A helical surface that mixes hydrophobic side chains with charged and polar ones poses a double problem. A binder has to cover the nonpolar groups closely while leaving the polar ones access to water or to a hydrogen-bonding partner. The surface here belongs to charged multivesicular body protein 1b-like from Aphidinae, possibly a single domain of it, and the binder is a 71-residue miniprotein.

Target sequence: MTLNLNKKIFDLKLAAKQITRNSKKLKKQEAREIQMCLKRVMHGELEIGRVHAENAVRNHNQSLNLLNLGARLQGALNILEAATVQNAVWTFTIFEGG

Starting binder sequence: MKEFLLKFLKIMADVIAKKPEDKKYAKEKFKELVKNGTKEDMLKFLDELIEDPKFDKSKVKILKKIVKKLW

Predicted starting complex, target first:
Amino acid sequence: MTLNLNKKIFDLKLAAKQITRNSKKLKKQEAREIQMCLKRVMHGELEIGRVHAENAVRNHNQSLNLLNLGARLQGALNILEAATVQNAVWTFTIFEGG
Amino acid sequence: MKEFLLKFLKIMADVIAKKPEDKKYAKEKFKELVKNGTKEDMLKFLDELIEDPKFDKSKVKILKKIVKKLW
Repeated sequence: MTLNLNKKIFDLKLAAKQITRNSKKLKKQEAREIQMCLKRVMHGELEIGRVHAENAVRNHNQSLNLLNLGARLQGALNILEAATVQNAVWTFTIFEGG
Repeated sequence: MKEFLLKFLKIMADVIAKKPEDKKYAKEKFKELVKNGTKEDMLKFLDELIEDPKFDKSKVKILKKIVKKLW
């Protein structure tokens, strides 16, 4: 039981790290789309520039969604780990008070 | 360069707002600011639009990044 819980926590931590890496990749893609937008607008290709701007927005929103998901997952992991430590503390306190 | 900037901003006004009246408002403000305003005046207006629920916050944020580099 305890070993299986530790493995589940480890797997969730790996997933949280992958979510963060994917969010960073999307941020890099957003920056590339902004650079392409600037290049096209400066050459008068305004509708192509608009497409790049819309792509940048999509990458921005997807990156924020992943960042939010990762933060929520990390928060849940912190609560889970704190609860296991707190349970041990309460058990010790009860035996000492008794 | 200002000619392309205003034309691009008018296109983006249709992207950042849904209602025709909000699109028209943004286009008129962009025209006024490009002709008579400074870069800082435009960025301040975009900051106001970011907090305005009639405009898409994420789209205006991206537009602000573009305007910072294009102006």

All structures here are computed, and so is every verdict on whether a mutation strengthens, weakens or maintains binding; nothing is measured.

The binder presents helix 1 and helix 4 to a mostly helical site. Helix 1 lies along target residues from C37 to A53, while helix 4 spans from the target's N61 and V57 across to I34, L38 and V41. Each candidate carries one mutation and is compared with the reference, the best design so far, which is initially the starting binder.

The first candidate, S58E in helix 4, brings a large predicted loss. The binder's S58 makes a hydrogen bond to the target's N61, but with glutamate there the complex cannot be modelled reliably. A longer, charged side chain may be unable to reproduce the short reach of the hydroxyl, although there is no dependable structure to confirm this.

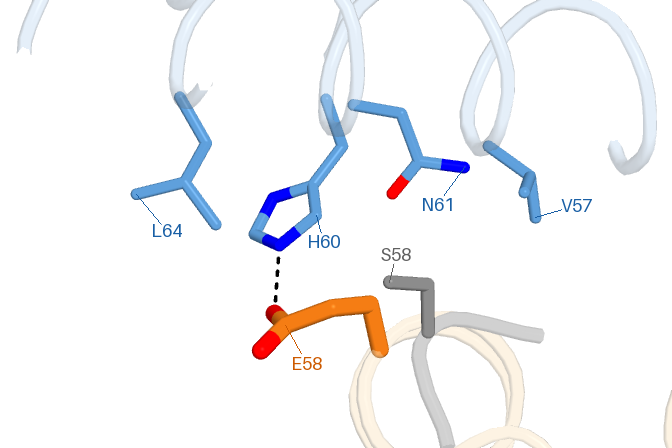
S58E beside target V57, H60, N61 and L64, with the old side chain in gray, the new one in orange and target residues in blue. In every panel, a dashed line is a polar contact in that particular model; the discussion ignores those that don't recur across predictions.

V15I, in helix 1, is predicted to be very harmful. The binder's valine rests against the target's R50, whose long side chain offers nonpolar surface below its charged tip. Isoleucine adds only one carbon, yet the candidate has no trustworthy bound arrangement. The contacts leave the size of this effect unexplained.

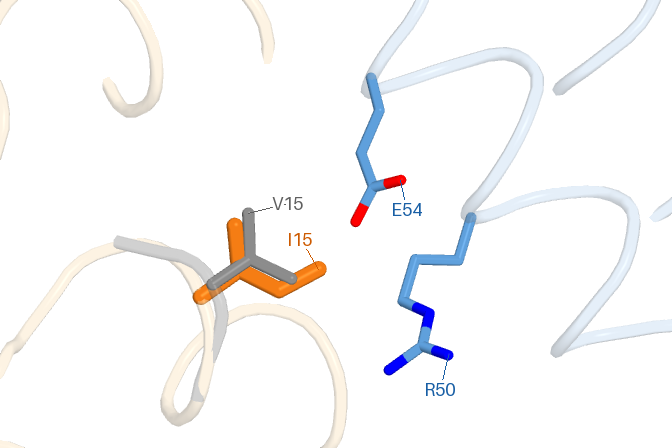
V15I with target residues R50 and E54.

Leucine at the same position, V15L, underperforms in silico. The side chain touches the target's E54 in place of R50, and the binder's M1 loses contact with target M42. Leucine branches farther from the backbone than valine, which may shift how helix 1 sits in this design. Valine stays.

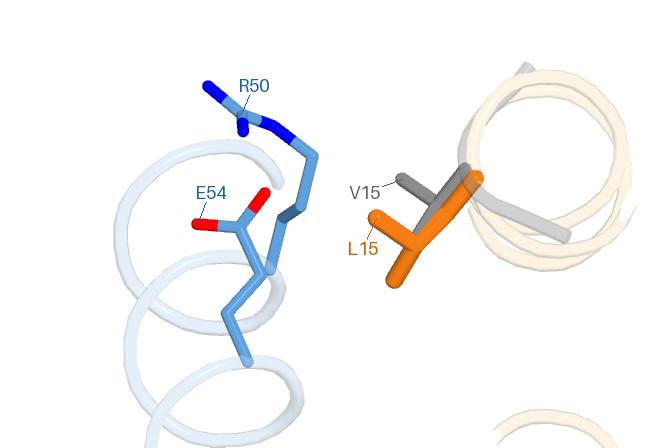
The V15L mutation next to the target's R50 and E54.

With D14N, also in helix 1, the candidate is expected to be a much stronger binder. Neither aspartate nor asparagine touches the target consistently, and the contact gained is a distant one, between binder I66 and target I34. Removing a negative charge could alter the binder's electrostatics or the behaviour of its helix, but the cause is uncertain. This candidate becomes the reference; in its model, binder F8 also reaches target G49, and binder V15 reaches target E54.

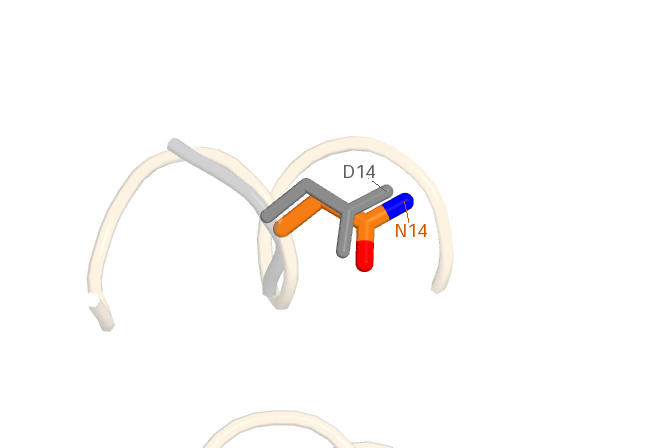
D14N, with no target residue close enough to be drawn.

Next comes F8Y in helix 1, a large predicted loss. The binder's F8 lies against the target's C37, V41 and G49, where the lack of a glycine side chain lets a ring approach the backbone. Tyrosine keeps C37 and V41 but loses G49. Binder V15 also parts from target E54, and binder I66 from target I34. The added hydroxyl probably finds too little room, or no polar partner, on this patch.

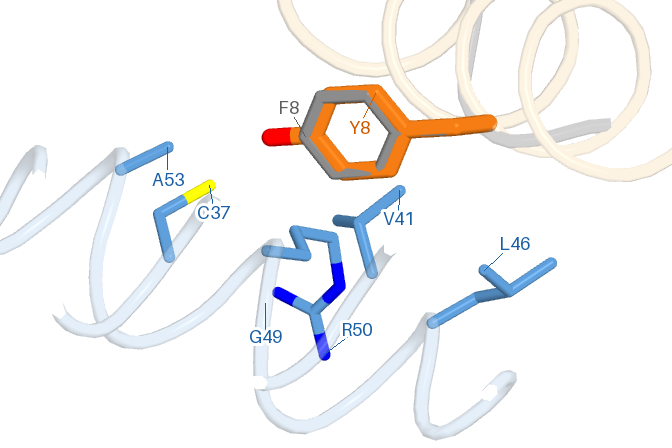
F8Y among target residues C37, V41, L46, G49, R50 and A53.

F4N, near the beginning of helix 1, is predicted to be helpful. The phenylalanine leans on the target's M42 and G44, where a helix gives way to a loop. Asparagine instead forms a hydrogen bond to the backbone of target V41. Carbonyl groups at the end of a helix often lack partners, so a donor may suit this spot better than a ring. The reference now carries both D14N and F4N.

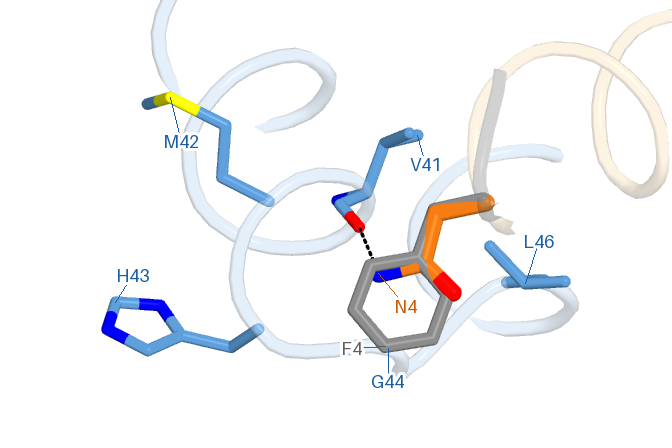
F4N with the target's V41, M42, H43, G44 and L46.

V15L, tried on this new reference, is predicted to be harmless. Both valine and leucine now touch the target's R50 and E54, although binder M12 loses its contact with R50. Leucine's retention of R50 may be why the earlier penalty disappears, and the comparison shows that a mutation's effect can depend on the rest of the sequence. With no advantage to leucine, the reference keeps valine.

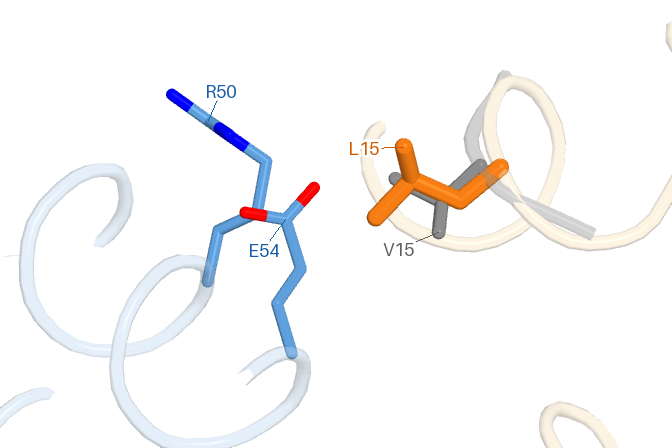
V15L in the binder carrying N4 and N14, beside target R50 and E54.

The F8G candidate is expected to be a far weaker binder. Glycine removes the whole ring that covers the target's C37, V41 and G49, and no reliable complex emerges. The likely costs are an unfilled hydrophobic space and a more flexible helix 1, since glycine stabilizes helices poorly.

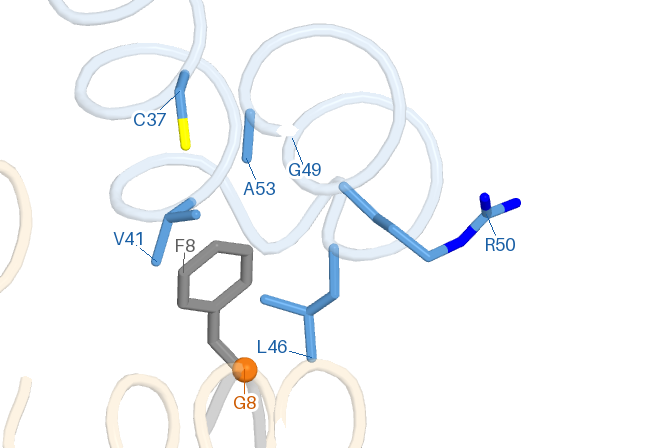
F8G laid onto the reference pose, with target C37, V41, L46, G49, R50 and A53.

In helix 4, L70M leaves predicted binding about unchanged. The binder's leucine meets the target's L38, V41 and M42. Methionine retains L38 and V41 but gives up M42, while binder K69 picks up target I34. A flexible hydrophobic chain of similar size seems an adequate substitute near the binder's terminus, but the reference stays as it is.

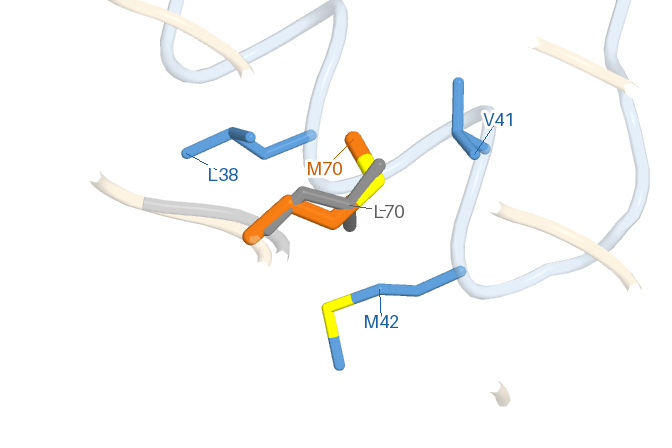
L70M against the target's L38, V41 and M42.

One turn back along that helix, I66F underperforms badly in silico. Isoleucine fits among the target's I34, C37 and A53, whereas phenylalanine keeps C37 and turns toward L38 and V41. Binder K69 gains target I34, but helix 1 gives up the hydrogen bond from N4 to target V41, along with the contacts of M12 with target R50 and V15 with target E54. The ring appears too bulky to fit without disturbing the other binding helix.

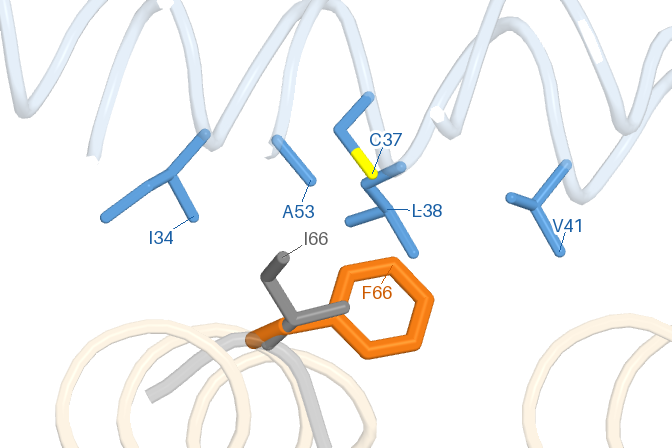
I66F among target residues I34, C37, L38, V41 and A53.

I66T also produces a large predicted loss. Threonine branches at the same carbon as isoleucine, but it is smaller and would bring a hydroxyl to the nonpolar patch of target I34, C37 and A53. Its binding mode cannot be assigned with confidence. Taken with phenylalanine, this suggests that the position needs both hydrophobic character and the right volume.

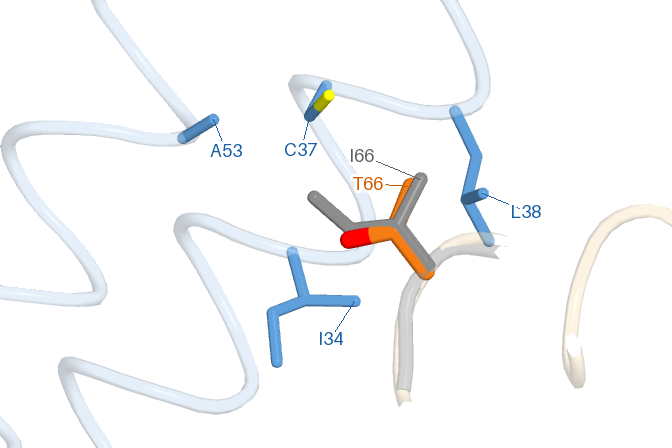
I66T superimposed on the reference pose, near target I34, C37, L38 and A53.

Another turn back, I62D is predicted to be severely harmful. The binder's I62 nestles among the target's E30, A56, V57 and H60, and the aspartate candidate yields no credible bound structure. In the original arrangement, a carboxylate would have to shed water against A56 and V57 while sitting near the like charge of E30. Both effects would plausibly oppose binding.

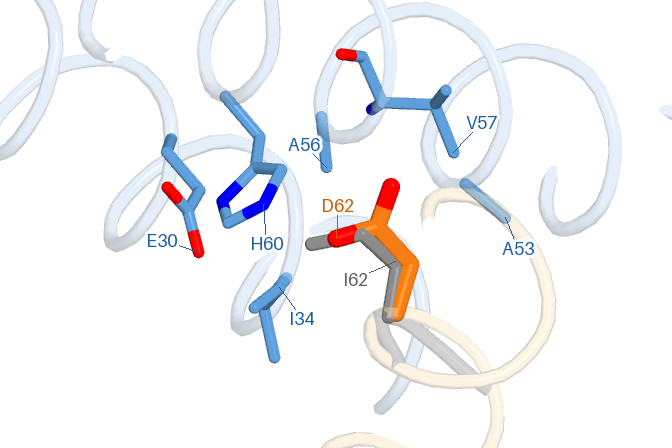
I62D placed on the reference pose, with target E30, I34, A53, A56, V57 and H60.

K65N, also in helix 4, is neutral in silico. The lysine forms a salt bridge with the target's E30 and lies against I34; asparagine keeps only the I34 contact. Salt bridges near solvent often contribute little, because water already serves both charges well, and that may be the case here. The mutation is not carried forward.

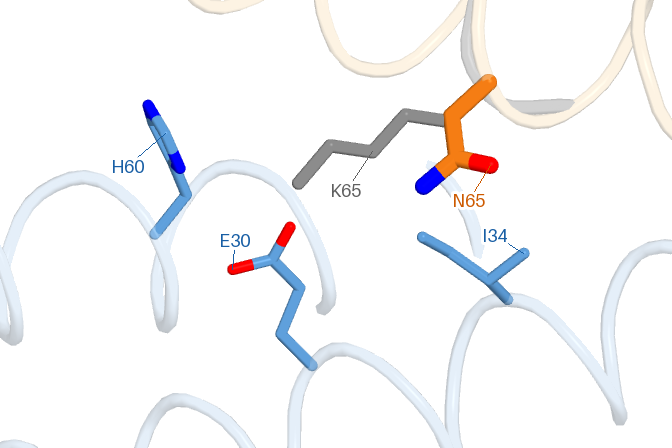
K65N beside the target's E30, I34 and H60.

Back in helix 1, I11F gives a large predicted loss. Isoleucine spans the target's L46 and R50, while phenylalanine touches only L46. Its neighbours in the binder lose contacts too: F8 with target G49, M12 with target R50, and V15 with target E54. This pattern suggests that the larger ring props helix 1 away from the surface.

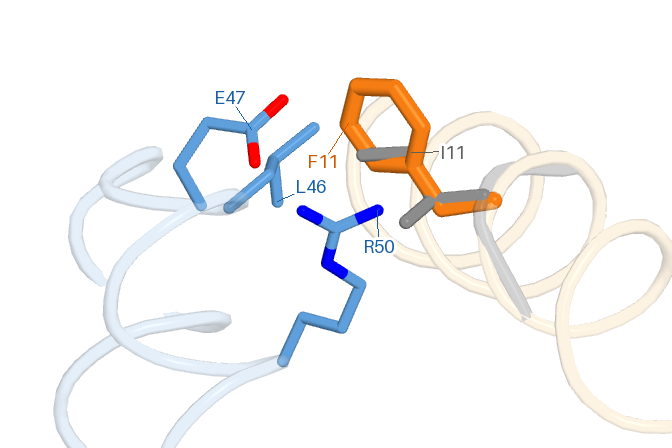
I11F with target residues L46, E47 and R50.

The F8R candidate is expected to bind far more weakly. Arginine would put a positive charge where the phenyl ring meets the target's C37, V41 and G49, not far from the target's own R50, and the modelling finds no convincing placement. Together, tyrosine, glycine and arginine suggest that this space favors a ring-sized, entirely nonpolar side chain.

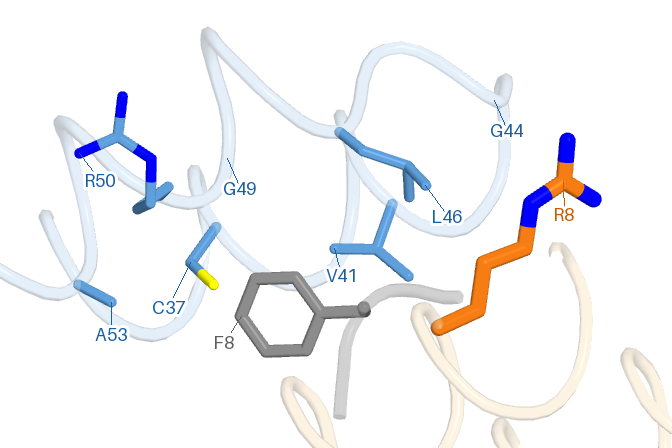
F8R among the target's C37, V41, G44, L46, G49, R50 and A53.

I62L underperforms the reference in silico. Leucine keeps the target's A56 and V57 but exchanges E30 and H60 for I34 and A53. Binder I66 loses those same I34 and A53 contacts and gains target L38, and binder K65 also leaves I34. Leucine thus seems to intrude on its neighbours' space. It is less damaging than aspartate, consistent with hydrophobicity being the basic need and shape refining the fit.

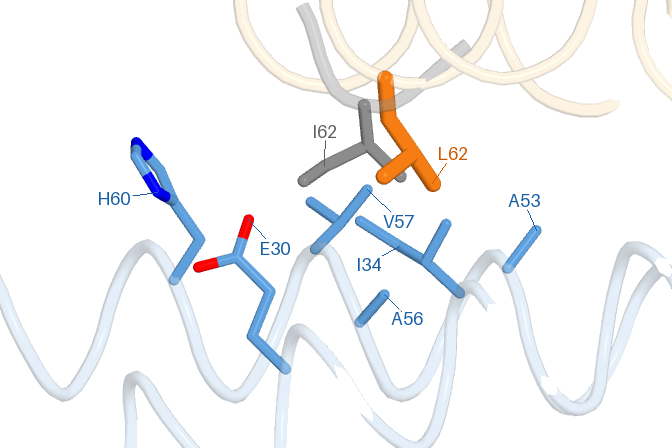
I62L with target E30, I34, A53, A56, V57 and H60.

K18Y, in the loop after helix 1, is predicted to be harmless. Neither lysine nor tyrosine makes lasting contact with the target, so the new aromatic surface apparently has nothing to engage. The reference keeps lysine.

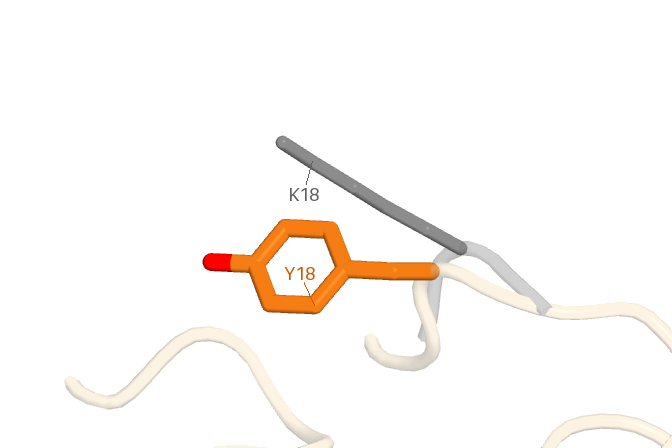
K18Y, which has no target residue near enough to show.

With N4K, predicted binding holds about level. The asparagine's hydrogen bond to the backbone of target V41 is replaced by one from lysine to the backbone of target M42, and the longer chain also touches target G44. Either donor seems able to serve this helix end, which supports the earlier reading of F4N. Asparagine is retained.

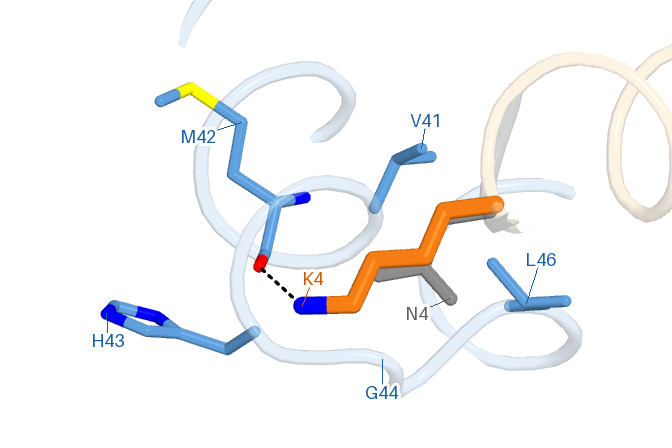
N4K beside target residues V41, M42, H43, G44 and L46.

The best design overall is therefore the starting binder with D14N and F4N. It is expected to be a much stronger binder than the start, and its interface is modelled with confidence.

Final binder sequence: MKENLLKFLKIMANVIAKKPEDKKYAKEKFKELVKNGTKEDMLKFLDELIEDPKFDKSKVKILKKIVKKLW

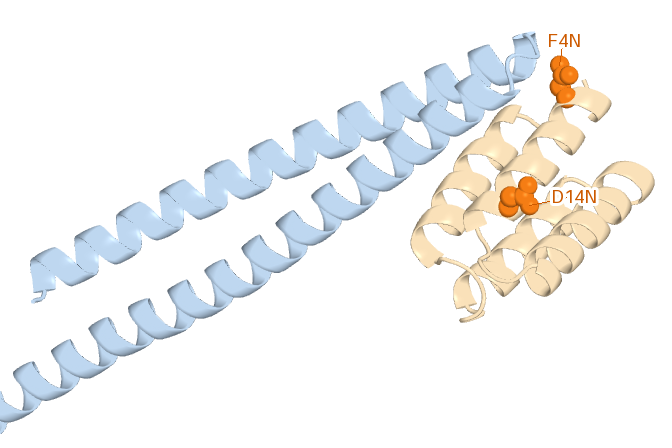
The whole final complex, with the target in pale blue, the binder in pale orange and the side chains that differ from the start, N4 and N14, as orange spheres.

For this target, the predictions favor closely fitted hydrophobic side chains on both binding helices. On helix 1, that means phenylalanine at binder position 8 against target C37, V41 and G49, and isoleucine at 11 across target L46 and R50. Valine is the safest choice at 15, where leucine is tolerated in only one background and isoleucine is strongly disfavored. On helix 4, isoleucine is preferred both at 62, against target A56, V57 and H60, and at 66, among target I34, C37 and A53.

Around this core, the predictions favor a hydrogen-bond donor at binder position 4, facing the target backbone at V41 or M42, and serine over glutamate at 58, facing target N61. Asparagine is preferred to aspartate at 14, despite the lack of direct contact. Binder positions 18, 65 and 70 accept the substitutions tried, and the salt bridge to target E30 appears dispensable. The changes to avoid are charges or hydroxyls in the hydrophobic core, removal of the ring at binder position 8, and aromatic bulk at 11 or 66.